Biochemist: The target is a putative Se/S carrier protein-like domain-containing protein from Holophagaceae, possibly just one domain of it: MLLLATYPSTHAALRAEQRLKAAGFAVDLIPVPRQIRSSCGFCLLVETAGTEGPVRDSGPEGLWTVLDPLPGNPRRRYEPHP

The starting nanobody, numbered sequentially along its chain, is: QVQLVESGGGLVQAGGSLRLSCAASGISVSNSKMAWYRQDPGKQRALVARISSDGTAAYDDSVKGRFTISRDNAKNTVHLQMNSLKPEDTAVYYCNAIPLFSDYSYWGQGTQVTVSS

The predicted pose of the binder on its target:
Amino acid sequence: MLLLATYPSTHAALRAEQRLKAAGFAVDLIPVPRQIRSSCGFCLLVETAGTEGPVRDSGPEGLWTVLDPLPGNPRRRYEPHP
Amino acid sequence: QVQLVESGGGLVQAGGSLRLSCAASGISVSNSKMAWYRQDPGKQRALVARISSDGTAAYDDSVKGRFTISRDNAKNTVHLQMNSLKPEDTAVYYCNAIPLFSDYSYWGQGTQVTVSS
């Protein structure tokens, strides 16, 4: 499952990236998509194997489920993640 | 405009090797995160291997030490070297591309890998 995590600052996002990578998660730092409101311009894209605890412990402001694009538009879609 | 074409799948005996290729057009692999995913019937696609634009690779635990992801920027291709194949590696394998600083995601059509006992 692919999650997008937003953070209160770029520094917080960078620190979370380091910690999640060290814990064995596939993590990428990307610009916050236009569809998502965030305190800073970068967020994390995290592949989980159904274990969300470390992502929640990394201090995100928001979590989003990443959905595949609709046909004809390569832009990913996002839904709030409980 | 963007196209990812996988090749190199097929039938192989357990313990054998395959090399998957993903030919990209309309995007640059050097400016993208590239990945291989697998899909089992009735399941969501699962990450197998990924390579960042800087060449840093990451692997699912089940394939570490057996699979190697690599990139050829001059040919605009990505490869998955699959060694010591097991029957549980049988799946459809998909190439995925995420251009840097983008919320776009592109997928190939998939290539079947079948590992017999």

Structural biologist: All the structures and binding effects here come from computer prediction, not from measurements at the bench.

Biochemist: Is S105A likely to strengthen binding?

Structural biologist: No, it probably weakens it. The edit removes a hydroxyl from the nanobody's CDR3 loop. Neither version has a reliable placement on the target, so I can't point to a lost contact.

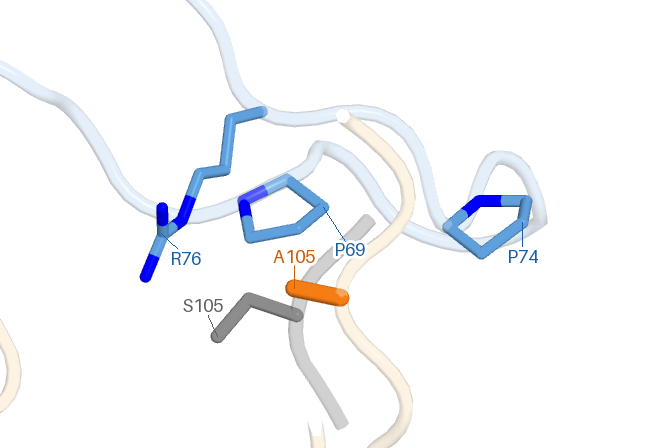
S105A near target Pro69, Pro74 and Arg76, with the old side chain in gray, the new one in orange and target residues in blue. In every panel, a dashed line is a polar contact in that particular model; some don't hold up in repeat predictions, and the text doesn't count them.

Biochemist: Does the D103N/Y106N variant bind more tightly or more loosely than the baseline?

Structural biologist: More loosely, by prediction. CDR3 gives up a negative charge and an aromatic ring for two neutral amides. The binding mode stays uncertain, and the two effects can't be separated.

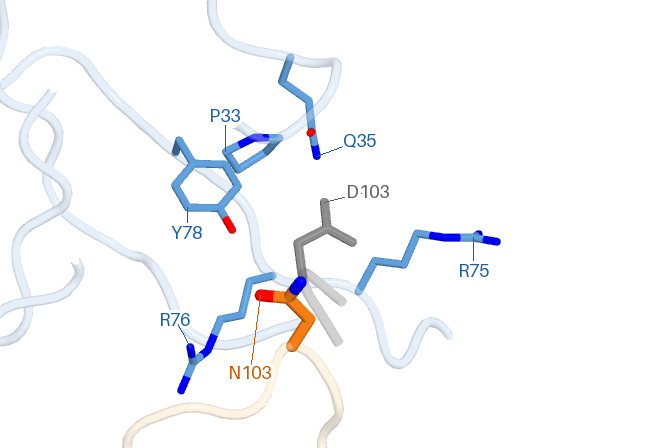
D103N with target Pro33, Gln35, Arg75, Arg76 and Tyr78.

Biochemist: Does R50M/I98E reduce affinity for the target?

Structural biologist: Yes, predicted affinity decreases. CDR2 loses a positive charge while CDR3 gains a negative one. Without a trustworthy complex, I can't say which matters.

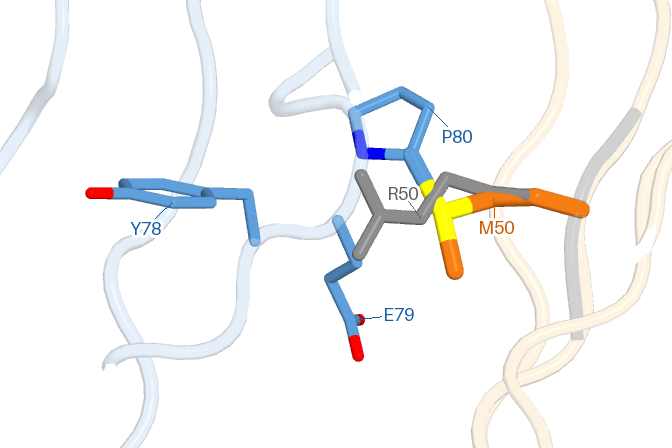
R50M with target Tyr78, Glu79 and Pro80, the old binder superimposed on the new pose.

Biochemist: Is D103F likely to improve binding?

Structural biologist: No, it probably weakens it. Phenylalanine offers a broad nonpolar face in place of a small acid, but no convincing fit to the target emerges.

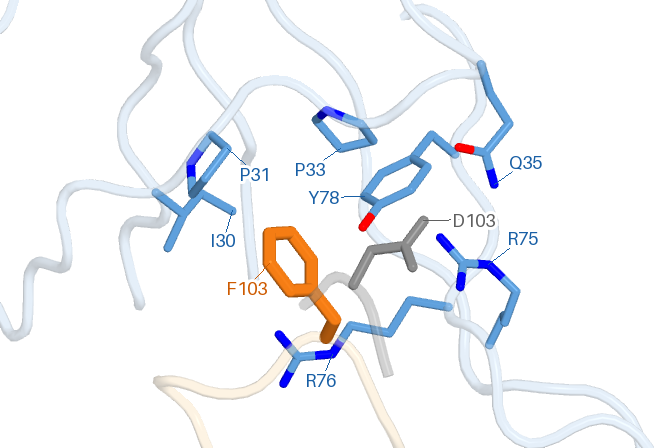
D103F with target Ile30, Pro31, Pro33, Arg75, Arg76 and Tyr78.

Biochemist: Does Y104D/Y106K make binding tighter or looser?

Structural biologist: Looser, according to the model. Both CDR3 tyrosines become charged residues, and the docking remains too doubtful to explain the drop.

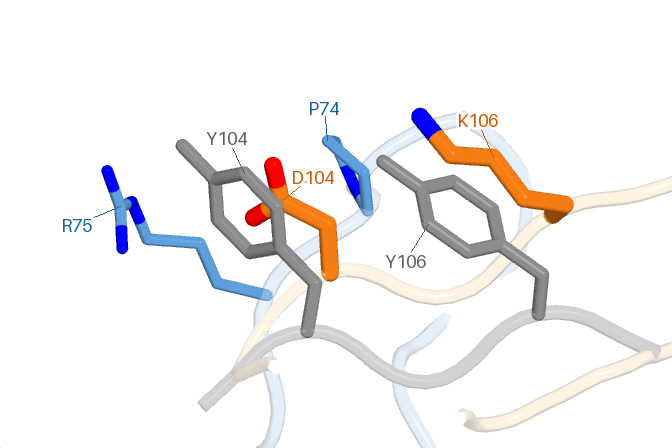
Y104D/Y106K beside target Pro74 and Arg75.

Biochemist: Does R50Y/F101I lower affinity?

Structural biologist: Yes, computed affinity falls. An aromatic ring replaces the CDR2 arginine, and a branched side chain replaces the CDR3 phenylalanine. Neither has dependable contacts to interpret.

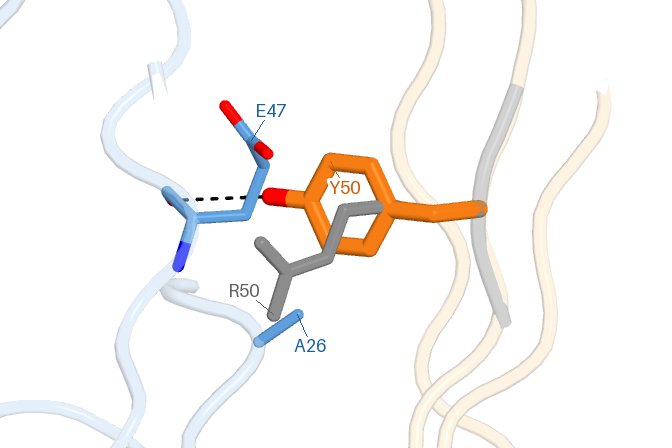
R50Y with target Ala26 and Glu47, the old binder overlaid on the new pose.

Biochemist: Should D103N/Y104T strengthen binding?

Structural biologist: No, it is expected to weaken it. These CDR3 neighbors become neutral and polar, with much less bulk at 104, and the nanobody's position is still unresolved.

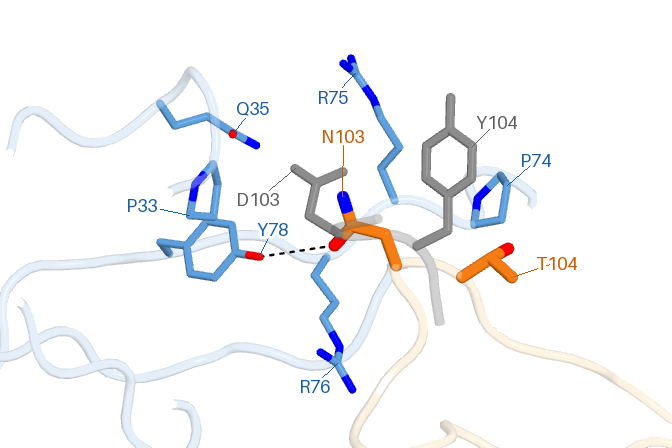
D103N/Y104T with target Pro33, Gln35, Pro74, Arg75, Arg76 and Tyr78.

Biochemist: Is the Y104Q variant a tighter or looser binder than the baseline?

Structural biologist: Looser, in the prediction. Glutamine can still form hydrogen bonds but lacks the ring. This is a single edit, so the loss belongs to position 104, though no reliable structure shows why.

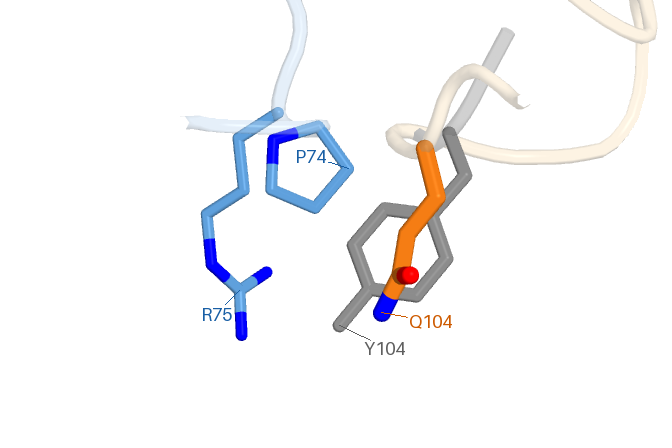
Y104Q next to target Pro74 and Arg75.

Biochemist: Does D103Y cost affinity?

Structural biologist: Yes, modelled affinity decreases. Tyrosine, like phenylalanine, does worse than the nanobody's Asp103. That may reflect a preference for a small or acidic residue, but there are no credible contacts to confirm it.

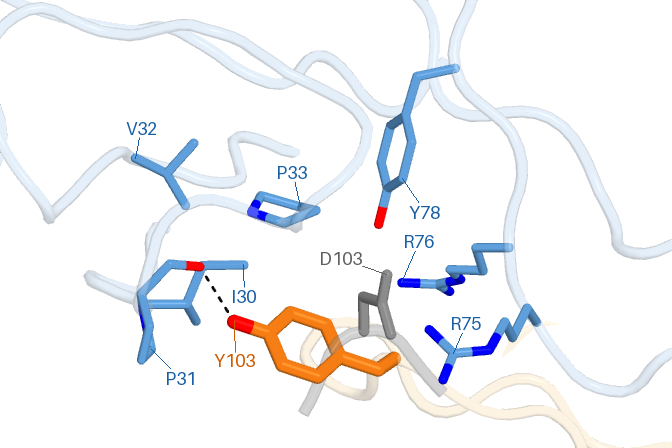
D103Y with target Ile30, Pro31, Val32, Pro33, Arg75, Arg76 and Tyr78.

Biochemist: Is F101G/Y104R likely to help binding?

Structural biologist: No, it probably hurts. CDR3 trades two rings for a flexible glycine and a positive charge, and it still has no well-defined place on the target.

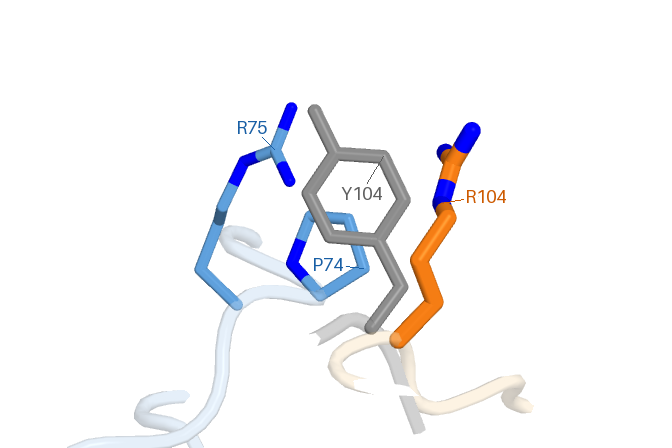
Y104R alongside target Pro74 and Arg75.

Biochemist: Does I98Q tighten or loosen binding?

Structural biologist: Neither; it is predicted to bind about as well. A polar amide replaces a hydrophobic side chain near the start of CDR3, leaving the pose unsettled. The starting sequence remains the baseline.

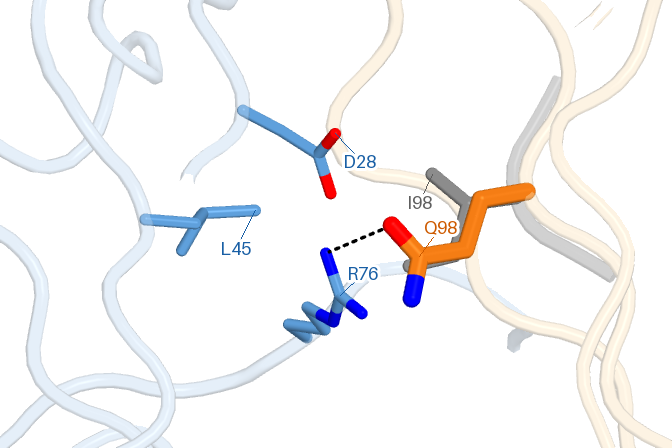
I98Q with target Asp28, Leu45 and Arg76.

Biochemist: Does P99S/S102T reduce affinity?

Structural biologist: No, predicted affinity rises sharply, and this becomes the baseline. Where there was no dependable complex, the nanobody's Ser99 and Thr102 now both hydrogen-bond through their backbone to target Arg76.

Since these are main-chain bonds, I infer that loop shape matters. Removing proline frees the backbone, while the branched threonine may favor an extended conformation. The edits arrive together, so neither gets the credit alone.

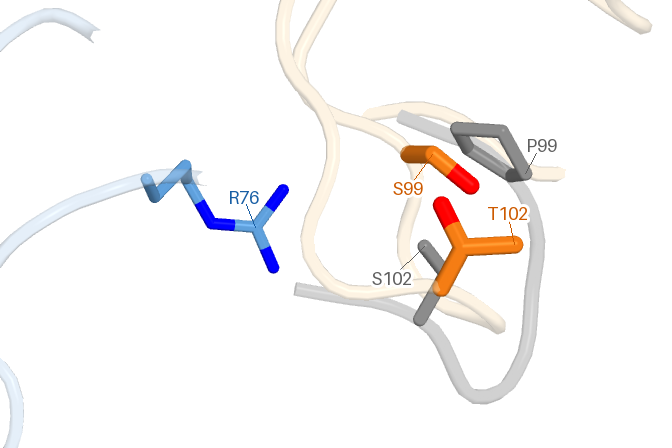
P99S/S102T around target Arg76.

Biochemist: Is S53H likely to strengthen binding?

Structural biologist: No, it probably weakens it a great deal. Ser53 in CDR2 hydrogen-bonds to target Asp28 through both its backbone and its side chain. Histidine keeps only the backbone bond. A short hydroxyl seems well placed to meet that carboxylate, where a bulky ring is not.

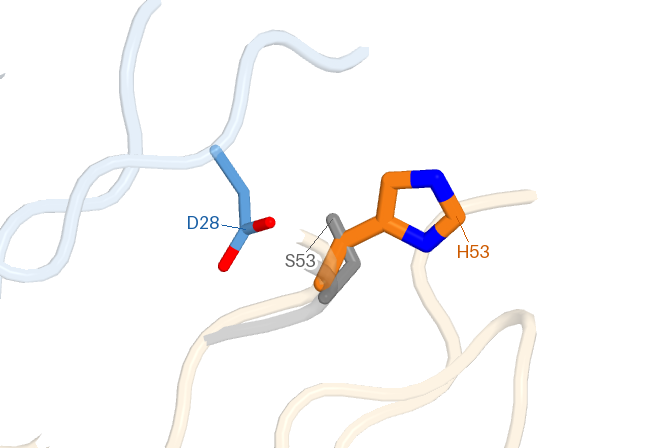
S53H facing target Asp28.

Biochemist: Does the T56S variant hold the target more tightly or more loosely than the baseline?

Structural biologist: More loosely, the model suggests. Thr56 in CDR2 rests against target Ala26, whereas serine only grazes Phe25, Ala26 and Val27. The nanobody's Ser52 gains hydrogen bonds to target Asp28 and the Val27 backbone, but they apparently don't make up for the packing that threonine's methyl group provides.

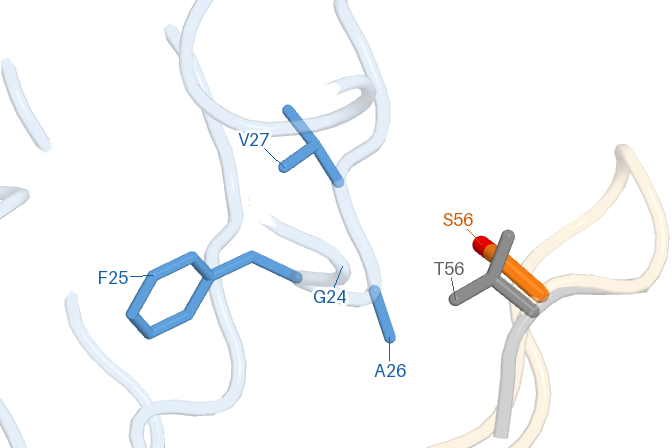
T56S with target Gly24, Phe25, Ala26 and Val27.

Biochemist: Does K33L reduce affinity?

Structural biologist: No, computed affinity increases, and the edit is kept. Lys33 in CDR1 lies against target Leu2 and Leu45, hydrogen-bonds to the Ala26 backbone and forms a salt bridge with Asp28. Leucine retains only the contacts with the leucines, while the nanobody's Asp54 gains contact with target Lys21.

Burying a charge means stripping away its water, and lysine's polar bonds may not repay that cost. Leucine plausibly suits this greasy spot without the penalty.

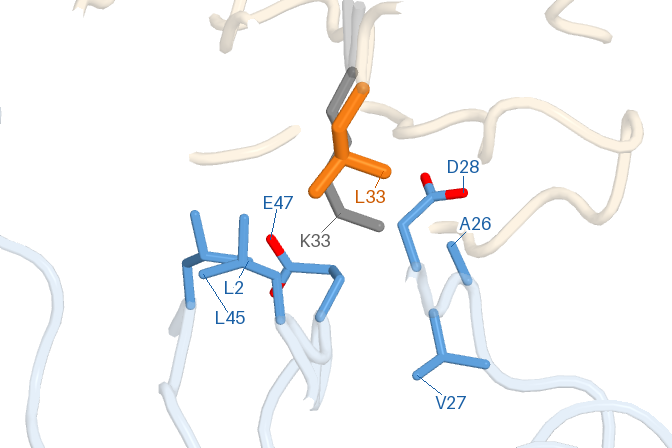
K33L with target Leu2, Ala26, Asp28 and Leu45.

Biochemist: Is A58V likely to strengthen binding?

Structural biologist: No, it is probably neutral, so alanine stays. Ala58 in CDR2 touches target Glu47, and valine also reaches Phe25, Ala26 and Ala49. The nanobody's Asp103 picks up target Tyr78 as well. The contacts don't explain why this broader footprint brings no benefit.

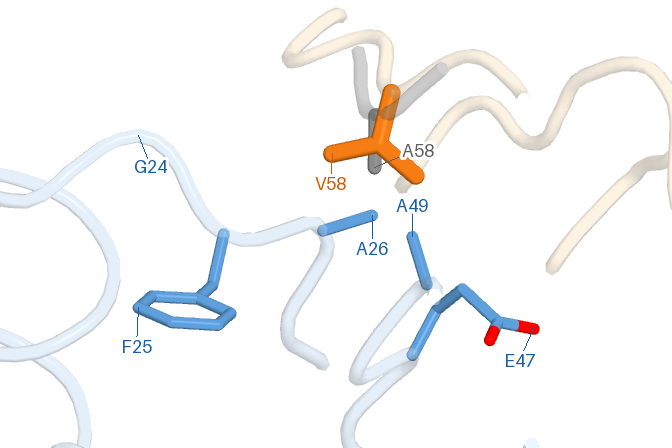
A58V with target Phe25, Ala26, Glu47 and Ala49.

Biochemist: Does T56I give tighter or looser binding than the baseline?

Structural biologist: Tighter, by prediction, and it is carried forward. In the current baseline, the nanobody's Thr56 sits against target Gly24, Phe25 and Ala26. Isoleucine keeps those contacts and extends to Lys21. With serine worse than threonine and isoleucine better, this position appears to reward nonpolar bulk.

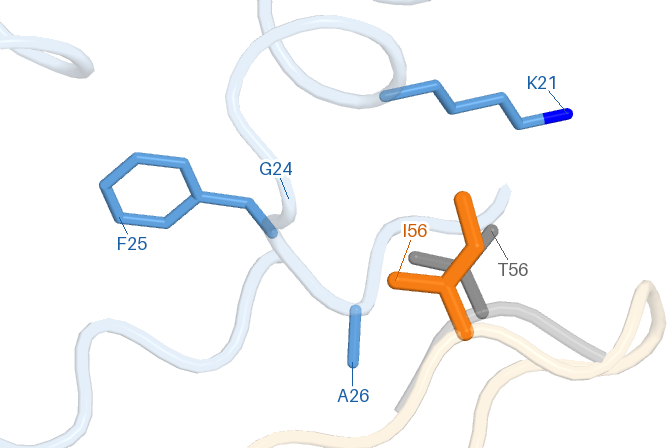
T56I with target Lys21, Gly24, Phe25 and Ala26.

Biochemist: Does R50N lower affinity?

Structural biologist: Yes, predicted affinity drops steeply. Arg50 in CDR2 leans on target Leu2 and Glu47 and forms a salt bridge with the glutamate. Asparagine still touches Glu47 but loses the bridge and Leu2. The nanobody's Leu33 also parts from target Leu45, and its Ile56 from target Gly24.

Arginine's length and charge seem to hold this region together. The earlier methionine and tyrosine variants fit that reading, although each carried a second edit.

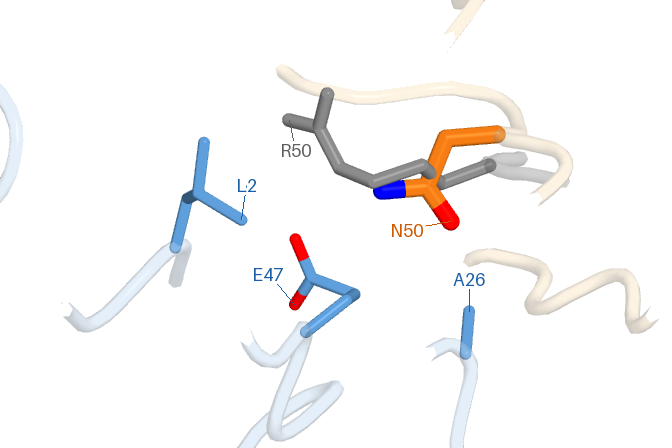
R50N with target Leu2, Ala26 and Glu47.

Biochemist: Is F101L/Y104E likely to improve binding?

Structural biologist: No, it is probably neutral, and the baseline stands. At CDR3 position 101, neither phenylalanine nor leucine makes a consistent target contact. The nanobody's Tyr104 lies against target Pro74 and Arg75, with its backbone bonded to Arg76. Glutamate loses Arg75 but keeps the rest.

The surviving backbone bond may explain the tolerance. Earlier variants altered at 104 did worse, though, before the loop had a defined pose, so I wouldn't assume any side chain will do.

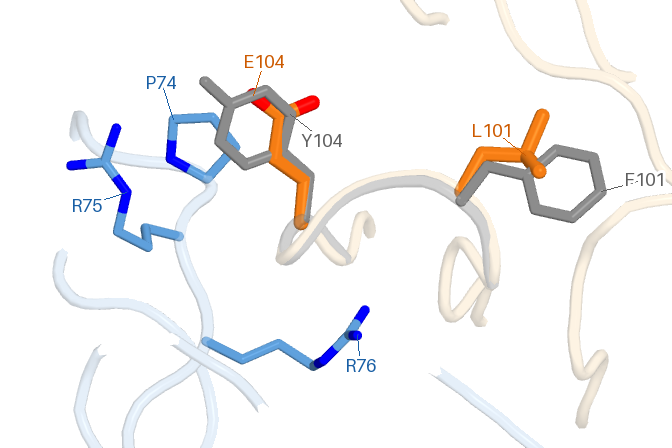
F101L/Y104E with target Pro74, Arg75 and Arg76.

Biochemist: Which design comes out best overall?

Structural biologist: The one carrying K33L/T56I/P99S/S102T. It is predicted to bind far better than the start, with a confidently modelled interface. Its sequence is: QVQLVESGGGLVQAGGSLRLSCAASGISVSNSLMAWYRQDPGKQRALVARISSDGIAAYDDSVKGRFTISRDNAKNTVHLQMNSLKPEDTAVYYCNAISLFTDYSYWGQGTQVTVSS

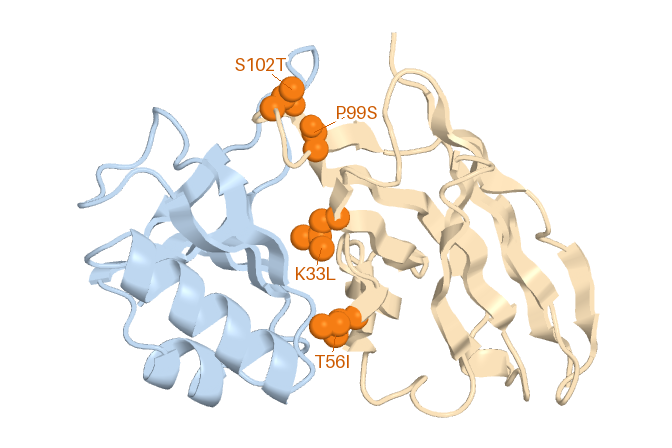
The whole final complex, with the target in pale blue, the binder in pale orange and side chains that differ from the start as orange spheres.

Biochemist: What does this target want from a binder?

Structural biologist: The predictions favor a CDR3 whose backbone can engage target Arg76 and Pro74. The nanobody's Ser99, Thr102, Asp103 and Tyr104 use their main chain to bond to Arg76, and its Ser105 does so with Pro74. Around them, binder Ile98 meets target Arg76, Leu100 meets Asp28 and Ile30, Tyr106 meets Pro74, and framework Trp107 meets Asp68. The defined pose appears when Ser99 and Thr102 come in together, so that pair is worth keeping.

On the neighboring surface, the predictions favor hydrophobic side chains at two binder positions: leucine at 33, against target Leu2 and Leu45, and isoleucine at 56, against target Lys21 and Gly24 through Ala26. They also favor a long, positive arginine at binder position 50 for target Glu47, and a small serine hydroxyl at 53 for target Asp28. Binder Asp54 adds a salt bridge to target Lys21, though no edit tests it.

The predictions argue against shortening and neutralizing binder position 50, putting a bulky ring at 53, shrinking 56 or leaving lysine at 33. They also caution against choosing by contacts alone: valine at 58 touches more of the target for no predicted gain, while leucine at 33 gives up a salt bridge and is predicted to bind better.